The target, a carrier domain-containing protein from Streptomyces: MSSAAQLHTCELLVARLIVRAMGHRGIAAPKPEELVEDAGLRTRDLSLFGLSSLDWIGLATQLEETIGAEIPDHVLISPEDRCVEGWAKAALTAQAAQARAPHRTH

The starting design, an 88-residue minibinder: SEEIKAYKEAVKLIKRLLKNPKDEEALEEFKEVLESVKDSPLGELLKAAEPILEELANKPSPEGERFLEKGVKYLELVVEQMEEEENN

Modelled complex:
């Protein structure tokens, strides 16, 4: 699978989580595909969808559970990274790092 | 500032409760902080955290622990940001 296809898969995963969170708040949401295909939406800070820290803390734990890896803390606080694209890149990087470093102390 | 102090106290209390979920004094102090900030963004987060903290006092909840741990990290970053702004 190409890097672009891996990123797109992560973007759809993140977008589906965001749409679900918006739905729980009763906020009208685009389709997940629209969040990924529209550059303006893909890079939009989650706060501009009407979500708050409660939402993106919960989304982060859900994303981490789904991918089996921890994402970096800056995607929770930096508006430039707190978006579909930023979280998707973080998820892809985190998955790649997990695959390379599986060692554990006993 | 009073806002930074509330954030720091919340972080301290959640960490205490993650280490000892049956710490009744810490839970009561947490509820006092929650009441003092109830109409703020911190209050929204603490309101969501309260039932998770109460559940942890009764049984293990890995999902609840992950949410609280991530919430603590977020609050620590917010405090760093607020302290930077006060120094400008």
């Amino acid at each position: 699978m190409s890097s672009a296809a891996q990123l797109h898969t992560c973007e759809l995963l993140v977008a589906r989580l965001i749409v679900r969170a918006m739905g729980h708040r009763g906020i009208a949401a685009p389709k997940p595909e629209e969040l990924v295909e529209d550059a303006g939406l893909r890079t939009r800070d989650l706060s501009l969808f009407g979500l708050s820290s409660l939402d993106w803390i919960g989304l982060a734990t859900q994303l981490e559970e789904t991918i089996g890896a921890e994402i970096p803390d800056h995607v929770l606080i930096s508006p430039e990274d707190r978006c579909v694209e930023g979280w998707a890149k973080a998820a892809l990087t985190a998955q790649a790092a997990q695959a390379r470093a599986p060692h554990r102390t006993h | 500032s009073e806002e930074i102090k509330a954030y720091k106290e919340a972080v301290k209390l959640i960490k205490r409760l993650l280490k000892n979920p049956k710490d009744e004094e810490a839970l009561e102090e947490f509820k006092e902080v929650l009441e003092s900030v109830k109409d703020s963004p911190l209050g929204e987060l603490l309101k969501a955290a309260e039932p998770i903290l109460e559940e942890l006092a009764n049984k293990p909840s890995p999902e609840g622990e992950r949410f609280l741990e991530k919430g603590v990290k977020y609050l620590e970053l917010v405090v760093e940001q607020m302290e930077e702004e006060e120094n400008n």

The site was mostly helical. The target offered a hydrophobic patch of Leu54, Trp56, Ile57, Leu76 and Ile77, bordered by Arg25 and by an acidic rim of Glu64, Glu65, Glu70 and Asp73. The starting binder met it with Glu44, Leu45 and Ala48 from helix 3, and Arg66, Phe67, Lys70, Tyr74 and Leu77 from helix 4. All mutations were in the binder. Their effects, like the structures themselves, were inferred by computation rather than measured.

The first mutant had tyrosine in place of Lys70, alanine in place of Tyr74 and threonine in place of Gln81, and was computed to be strongly negative for binding against the starting design. Lys70 had paired with target Glu64 and Asp73, Tyr74 had covered much of the hydrophobic patch, and Gln81 had grazed target Ile77. The mutant could not be placed reliably. Losing the Tyr74 ring was a plausible cause, though not an isolated one.

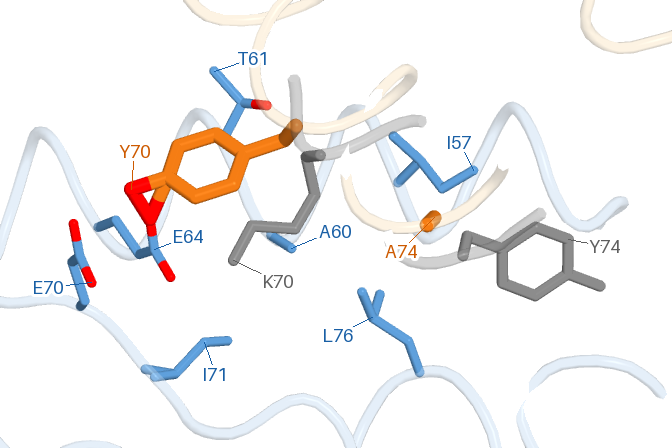
Tyrosine in place of Lys70 and alanine in place of Tyr74, with target Ile57, Glu64 and Leu76; old side chains are gray, new ones orange and target residues blue. These views use one predicted model apiece and draw its polar contacts as dashes; the text follows the consensus of the predictions, so the two can differ.

Valine in place of Leu53 and isoleucine in place of Lys70 made the modelled binder less sticky than the start. Binder position 53, in helix 3, made no lasting contact either way. Ile70 still lay against target Ile57, Thr61 and Leu76 and added Ala60, but gave up the lysine's salt bridges. Either that loss or a change within the binder from the smaller valine could have been responsible.

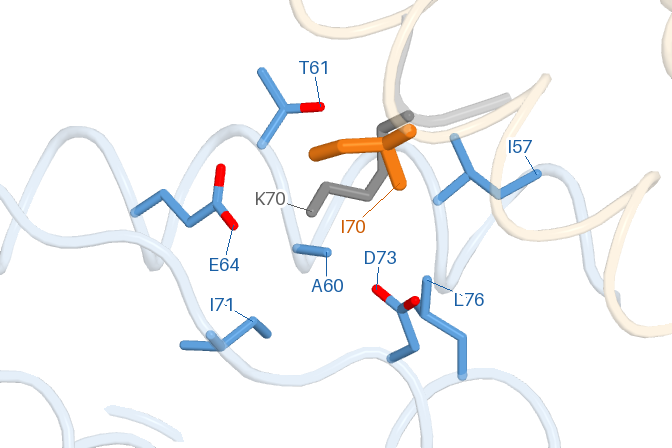
Isoleucine in place of Lys70, with target Ile57, Glu64, Asp73 and Leu76.

Glutamine in place of Lys47 and isoleucine in place of Val79 were predicted to be favorable for binding, and this mutant became the current lead. Neither position, in helices 3 and 4 respectively, touched the target consistently before or after, so the contacts did not explain the gain.

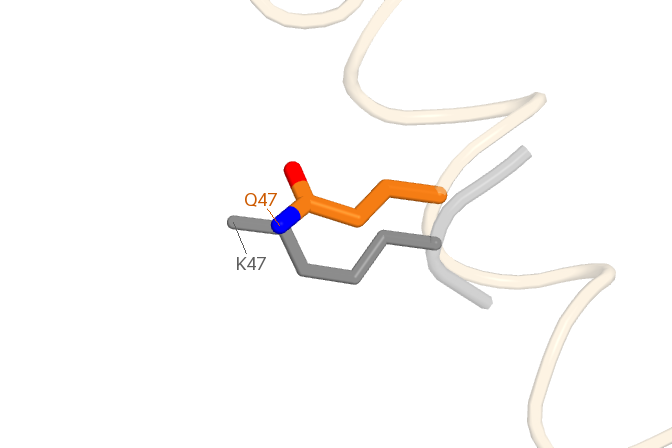
Glutamine in place of Lys47, with no target residue near enough to draw.

A mutant with glycine in place of Leu42, tryptophan in place of Glu44 and methionine in place of Ala48 was expected to bind far less tightly than the current lead. Leu42, in a loop, had only brushed target Ser53. Glu44 had formed a salt bridge with target Arg25 and a hydrogen bond with Ser52, and both it and Ala48 had rested on target Leu54. No dependable bound arrangement emerged, perhaps because tryptophan could not replace those polar links and the added bulk crowded the site.

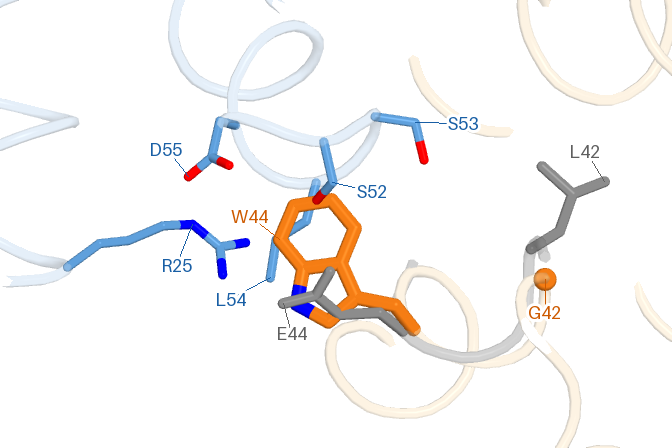
Tryptophan in place of Glu44 and glycine in place of Leu42, laid onto the earlier pose, with target Arg25, Ser52 and Leu54.

Bearing isoleucine in place of Leu45 and lysine in place of Arg66, the binder was predicted to bind less strongly than the current lead. Ile45 kept target Ile57 and added Ser53, while Lys66 preserved the salt bridge to target Glu65. Both mutations were conservative, and the contacts offered no clear reason for the decline.

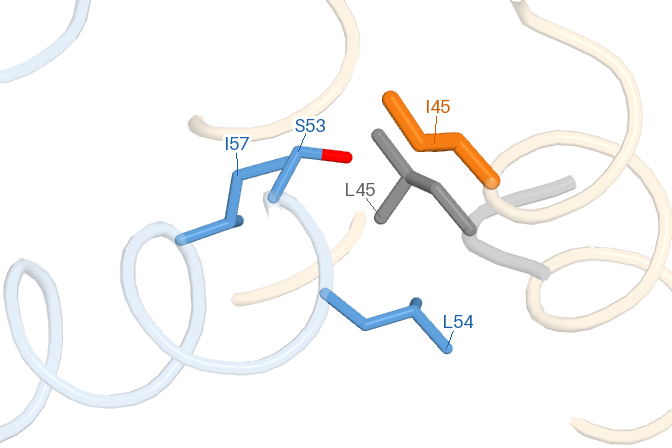
Isoleucine in place of Leu45, with target Ser53, Leu54 and Ile57.

Arginine in place of Lys70 and methionine in place of Leu77 weakened predicted binding. Arg70 kept the pairing with target Glu64 and also reached target Asp73 and the backbone of Ile71. Met77 lay on target Asp73 and Ile77 as leucine had. The extra polar links brought no net benefit, possibly because long, flexible side chains are costly to hold still.

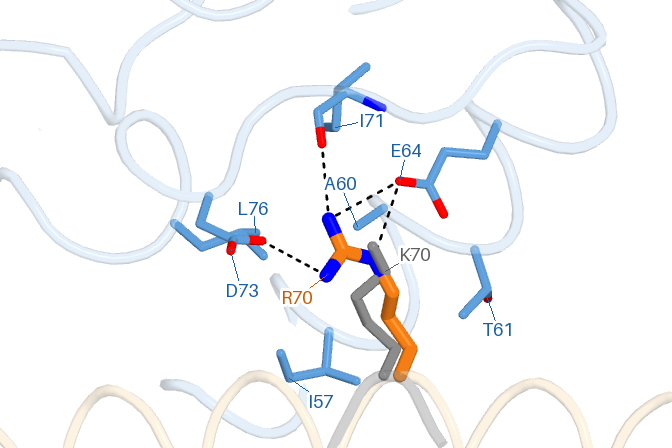
Arginine in place of Lys70, with target Glu64, Ile71 and Asp73.

Glycine in place of Ala48 and lysine in place of Glu63 were computed to be positive for binding, and both were carried forward. Gly48 only skimmed target Leu54, while binder Leu45 gained contact with target Ser53. In helix 4, Glu63 had made no regular contact, whereas Lys63 just reached target Glu65. Reversing a negative charge beside the acidic rim may have helped, as may the extra room at position 48.

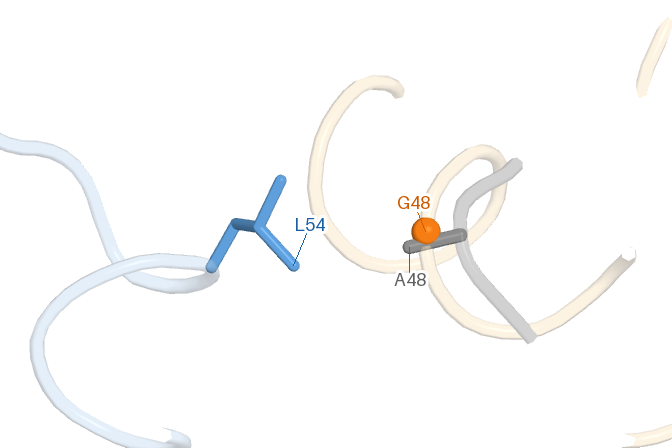
Glycine in place of Ala48, with target Leu54.

Arginine in place of Phe67 and glycine in place of Tyr74 left the modelled binder far less sticky than the current lead. Phe67 had covered target Leu54, Ile57 and Gly58. Tyr74 had lain across target Ser53, Trp56, Ile57, Leu76 and Ile77, with a hydrogen bond to Trp56. The mutant found no convincing position, which suggested that one or both rings anchored the binder on the patch.

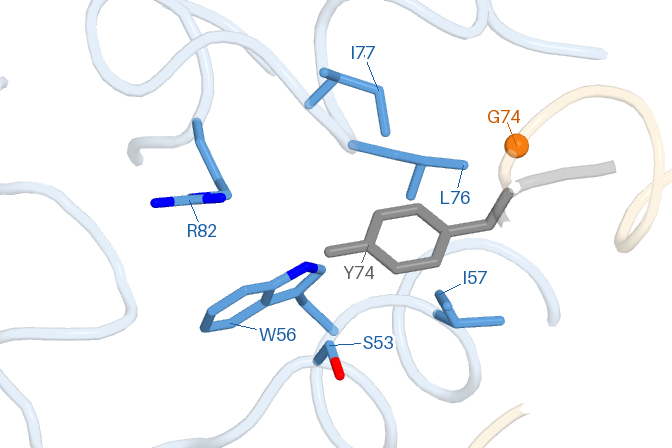
Glycine in place of Tyr74, with target Trp56, Ile57, Leu76 and Ile77.

Methionine in place of Glu2, tyrosine in place of Lys63 and alanine in place of Gly71 were favorable for predicted binding, and the mutant became the current lead. Tyr63 traded the light touch on target Glu65 for packing against Thr61 and Gln62. Ala71 grazed target Ile57 as glycine had, and Met2, in helix 1, stayed out of the interface. The new packing may have contributed, or alanine may have steadied helix 4.

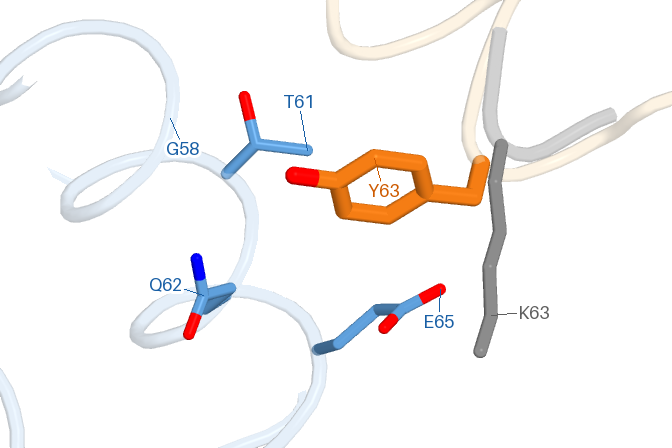
Tyrosine in place of Lys63, with target Thr61, Gln62 and Glu65.

A mutant with aspartate in place of Glu44, leucine in place of Gly48, proline in place of Tyr63 and arginine in place of Phe67 was expected to bind far less tightly than the current lead. It could not be seated with any certainty. Binder positions 44, 48 and 67 had all met target Leu54, and Tyr63 had met target Thr61 and Gln62. A shortened acid, added bulk, proline in a helix and a charge over the hydrophobic patch were all possible causes.

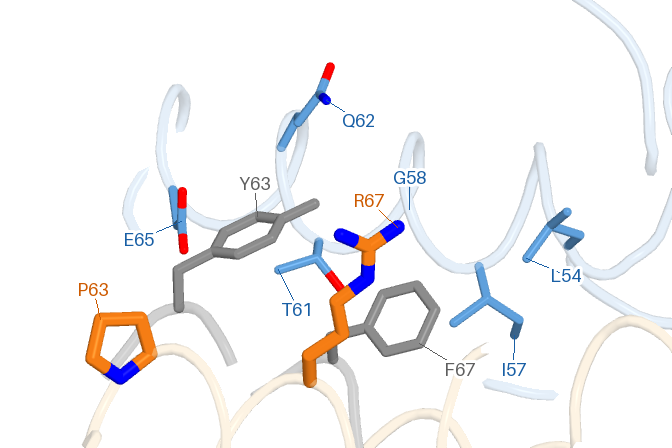
Arginine in place of Phe67 and proline in place of Tyr63, with target Leu54, Ile57, Thr61 and Gln62.

With methionine in place of Gly48 and leucine in place of Gln81, the binder was predicted to bind less strongly. Leu81 brushed target Ile77 as glutamine had. Met48 made fuller contact with target Leu54, but binder Leu45 lost target Ser53, a contact that had appeared along with Gly48. A large side chain here may have held helix 3 away from the target.

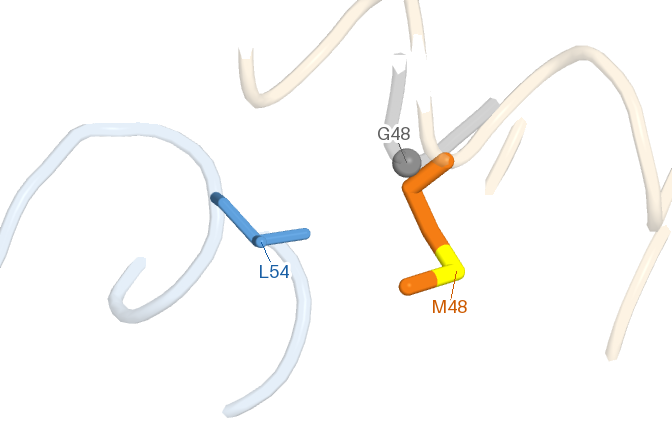
Methionine in place of Gly48, with target Leu54.

Isoleucine in place of each of Ala10, Leu42 and Lys70, with lysine in place of Tyr63, strengthened predicted binding, and all four mutations entered the current lead. Ile10 and Ile42 made no persistent target contact. Lys63 rested on target Thr61 and paired with Glu65. Ile70 kept target Ile57 and Leu76 but lost the salt bridge to Glu64, while binder Arg66 gained contact with target Glu70 and a hydrogen bond to the backbone of Ile71. Since Ile70 had earlier appeared in a poorer mutant, the accompanying mutations or the changed background probably mattered.

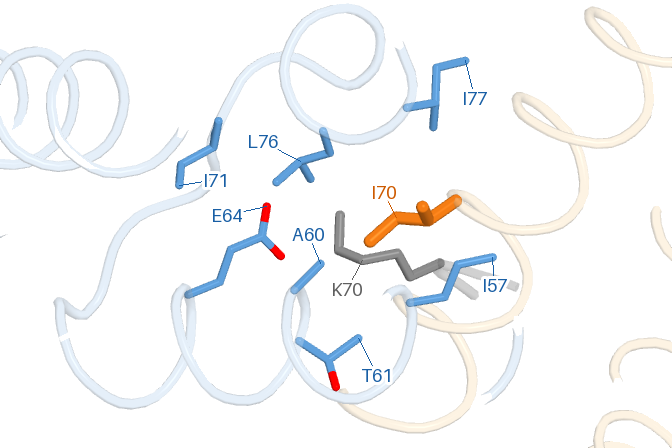
Isoleucine in place of Lys70, with target Ile57, Glu64 and Leu76.

Valine in place of Leu53, lysine in place of Asn58, arginine in place of Lys63 and leucine in place of Ile70 were computed to be strongly negative for binding against the current lead. Binder positions 53 and 58 remained outside the interface. Arg63 kept target Glu65 but lost Thr61, and Leu70 kept target Leu76 but lost Ile57. New salt bridges elsewhere apparently did not repay the lost packing. Val53 had now featured in two setbacks, though never alone.

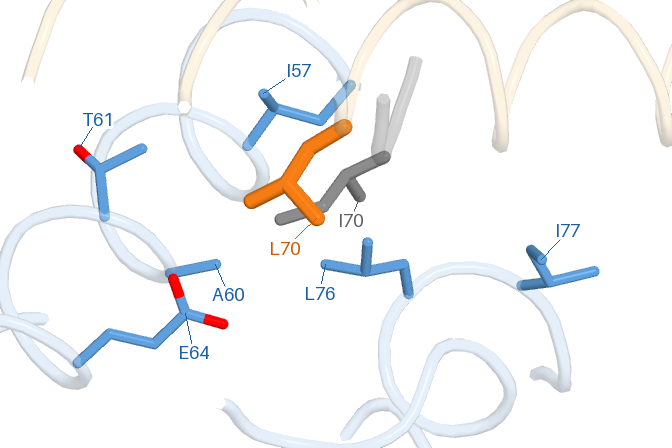
Leucine in place of Ile70, with target Ile57, Thr61 and Leu76.

Aspartate in place of Glu44, glutamate in place of Arg66 and tyrosine in place of Phe67 rendered the modelled binder much less sticky. No trustworthy complex emerged. Arg66 had paired with target Glu64 and Asp73, which would probably repel a glutamate. The shorter Asp44 may also have struggled to reach target Arg25, and Tyr67 added a hydroxyl to a ring that had lain on target Leu54 and Ile57.

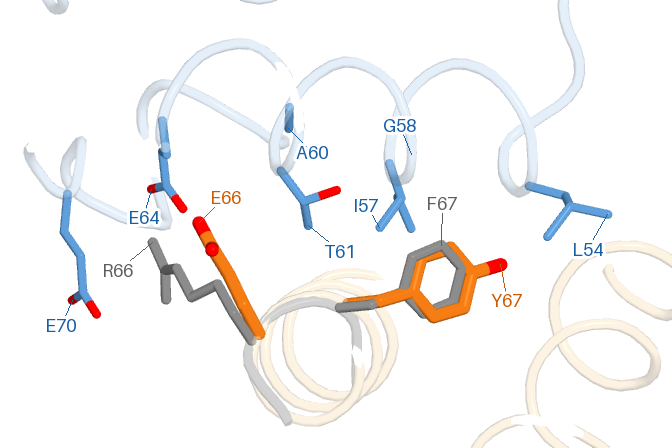
Tyrosine in place of Phe67 and glutamate in place of Arg66, laid onto the earlier pose, with target Leu54, Ile57, Glu64 and Glu70.

Tyrosine in place of Glu44 and histidine in place of Ile70 were predicted to be highly unfavorable for binding. Tyr44 lost the links to target Arg25 and Ser52 and scarcely reached Leu54. His70 kept target Leu76 and gained a hydrogen bond to Glu64, but left Ile57. The new bond seemed a poor exchange for the lost charge pair and packing.

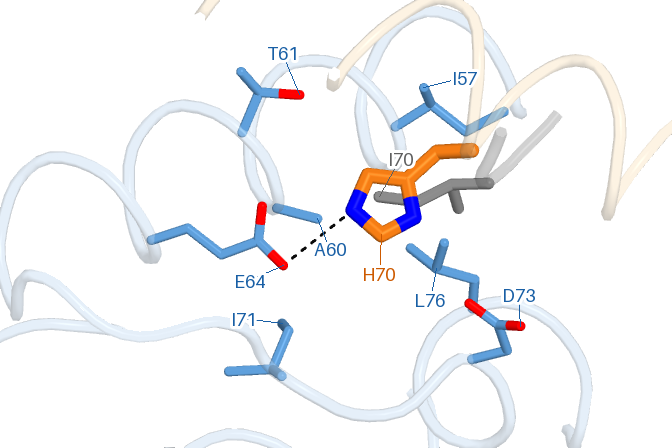
Histidine in place of Ile70, with target Ile57, Glu64 and Leu76.

A mutant with glutamate in place of Lys63 and lysine in place of Ile70, both starting residues, was expected to bind far less tightly than the current lead. Lys70 recovered its salt bridge to target Glu64, but binder Arg66 lost that partner and shifted to target Glu65. Glu63 let go of target Thr61 and Glu65. Repulsion at the acidic rim was a likely contributor, and Lys70 may have competed with Arg66.

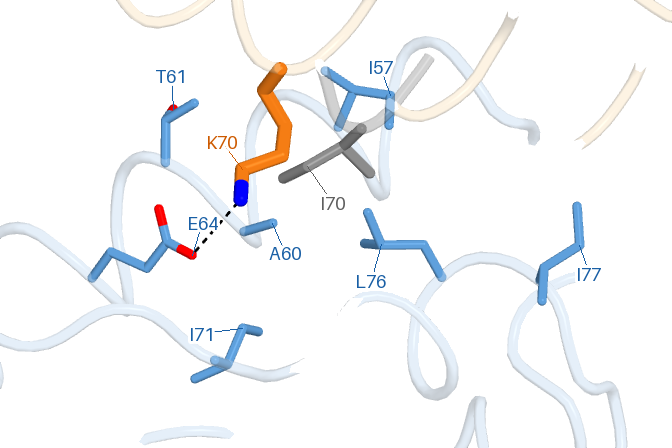
Lysine in place of Ile70, with target Ile57, Thr61, Glu64 and Leu76.

Carrying isoleucine in place of Ala71 and arginine in place of Lys73, the binder was predicted to bind much less strongly. The isoleucine packed against target Ile57, which alanine had only grazed, and the arginine added a salt bridge to target Asp73. However, binder Lys63 lost target Thr61, and binder Arg66 lost its hydrogen bond to the target backbone. The added bulk may have shifted helix 4.

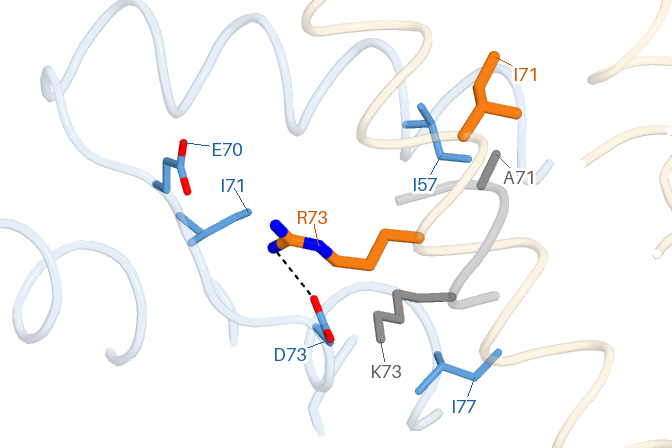
Arginine in place of Lys73 and isoleucine in place of Ala71, with target Ile57, Asp73 and Ile77.

The best design overall was the twelfth mutant, predicted to bind far better than the start and with a confidently modelled interface. It differed from the start by Met2, Ile10, Ile42, Gln47, Gly48, Lys63, Ile70, Ala71 and Ile79.

Its sequence: SMEIKAYKEIVKLIKRLLKNPKDEEALEEFKEVLESVKDSPIGELLQGAEPILEELANKPSPKGERFLEIAVKYLELVIEQMEEEENN

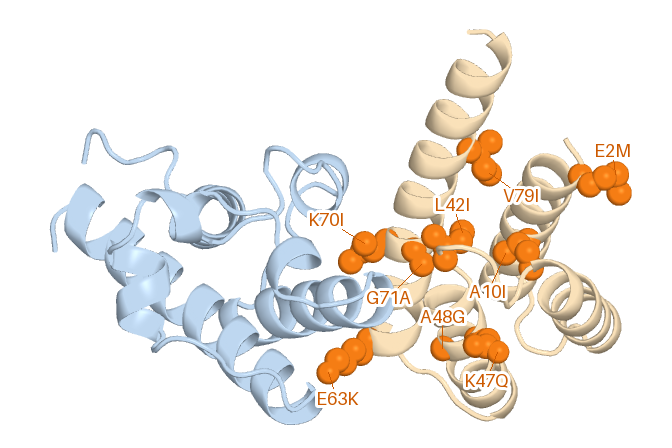
The whole final complex, with the target pale blue, the binder pale orange and side chains that differ from the start as orange spheres.

The predictions favored a binder that covered the target's hydrophobic patch and met its rim with opposite charges. Binder Phe67 and Tyr74 supplied aromatic cover around target Ile57, supported by the binder's aliphatic Leu45, Ile70 and Leu77, although the case for Ile70 depended on context. At the edges, the preferred binder residues were glutamate at 44 for target Arg25 and Ser52, lysine at 63 for target Glu65, and arginine at 66 for target Glu64 and Asp73. Small residues suited binder positions 48 and 71.

The predictions argued against removing the aromatic rings, replacing binder Glu44, putting acids at 63 or 66, or adding large side chains at 48 or 71. Every mutant combined several mutations, so these preferences remained inferences. Added contacts alone were a poor guide, since several mutants gained salt bridges and still lost predicted affinity.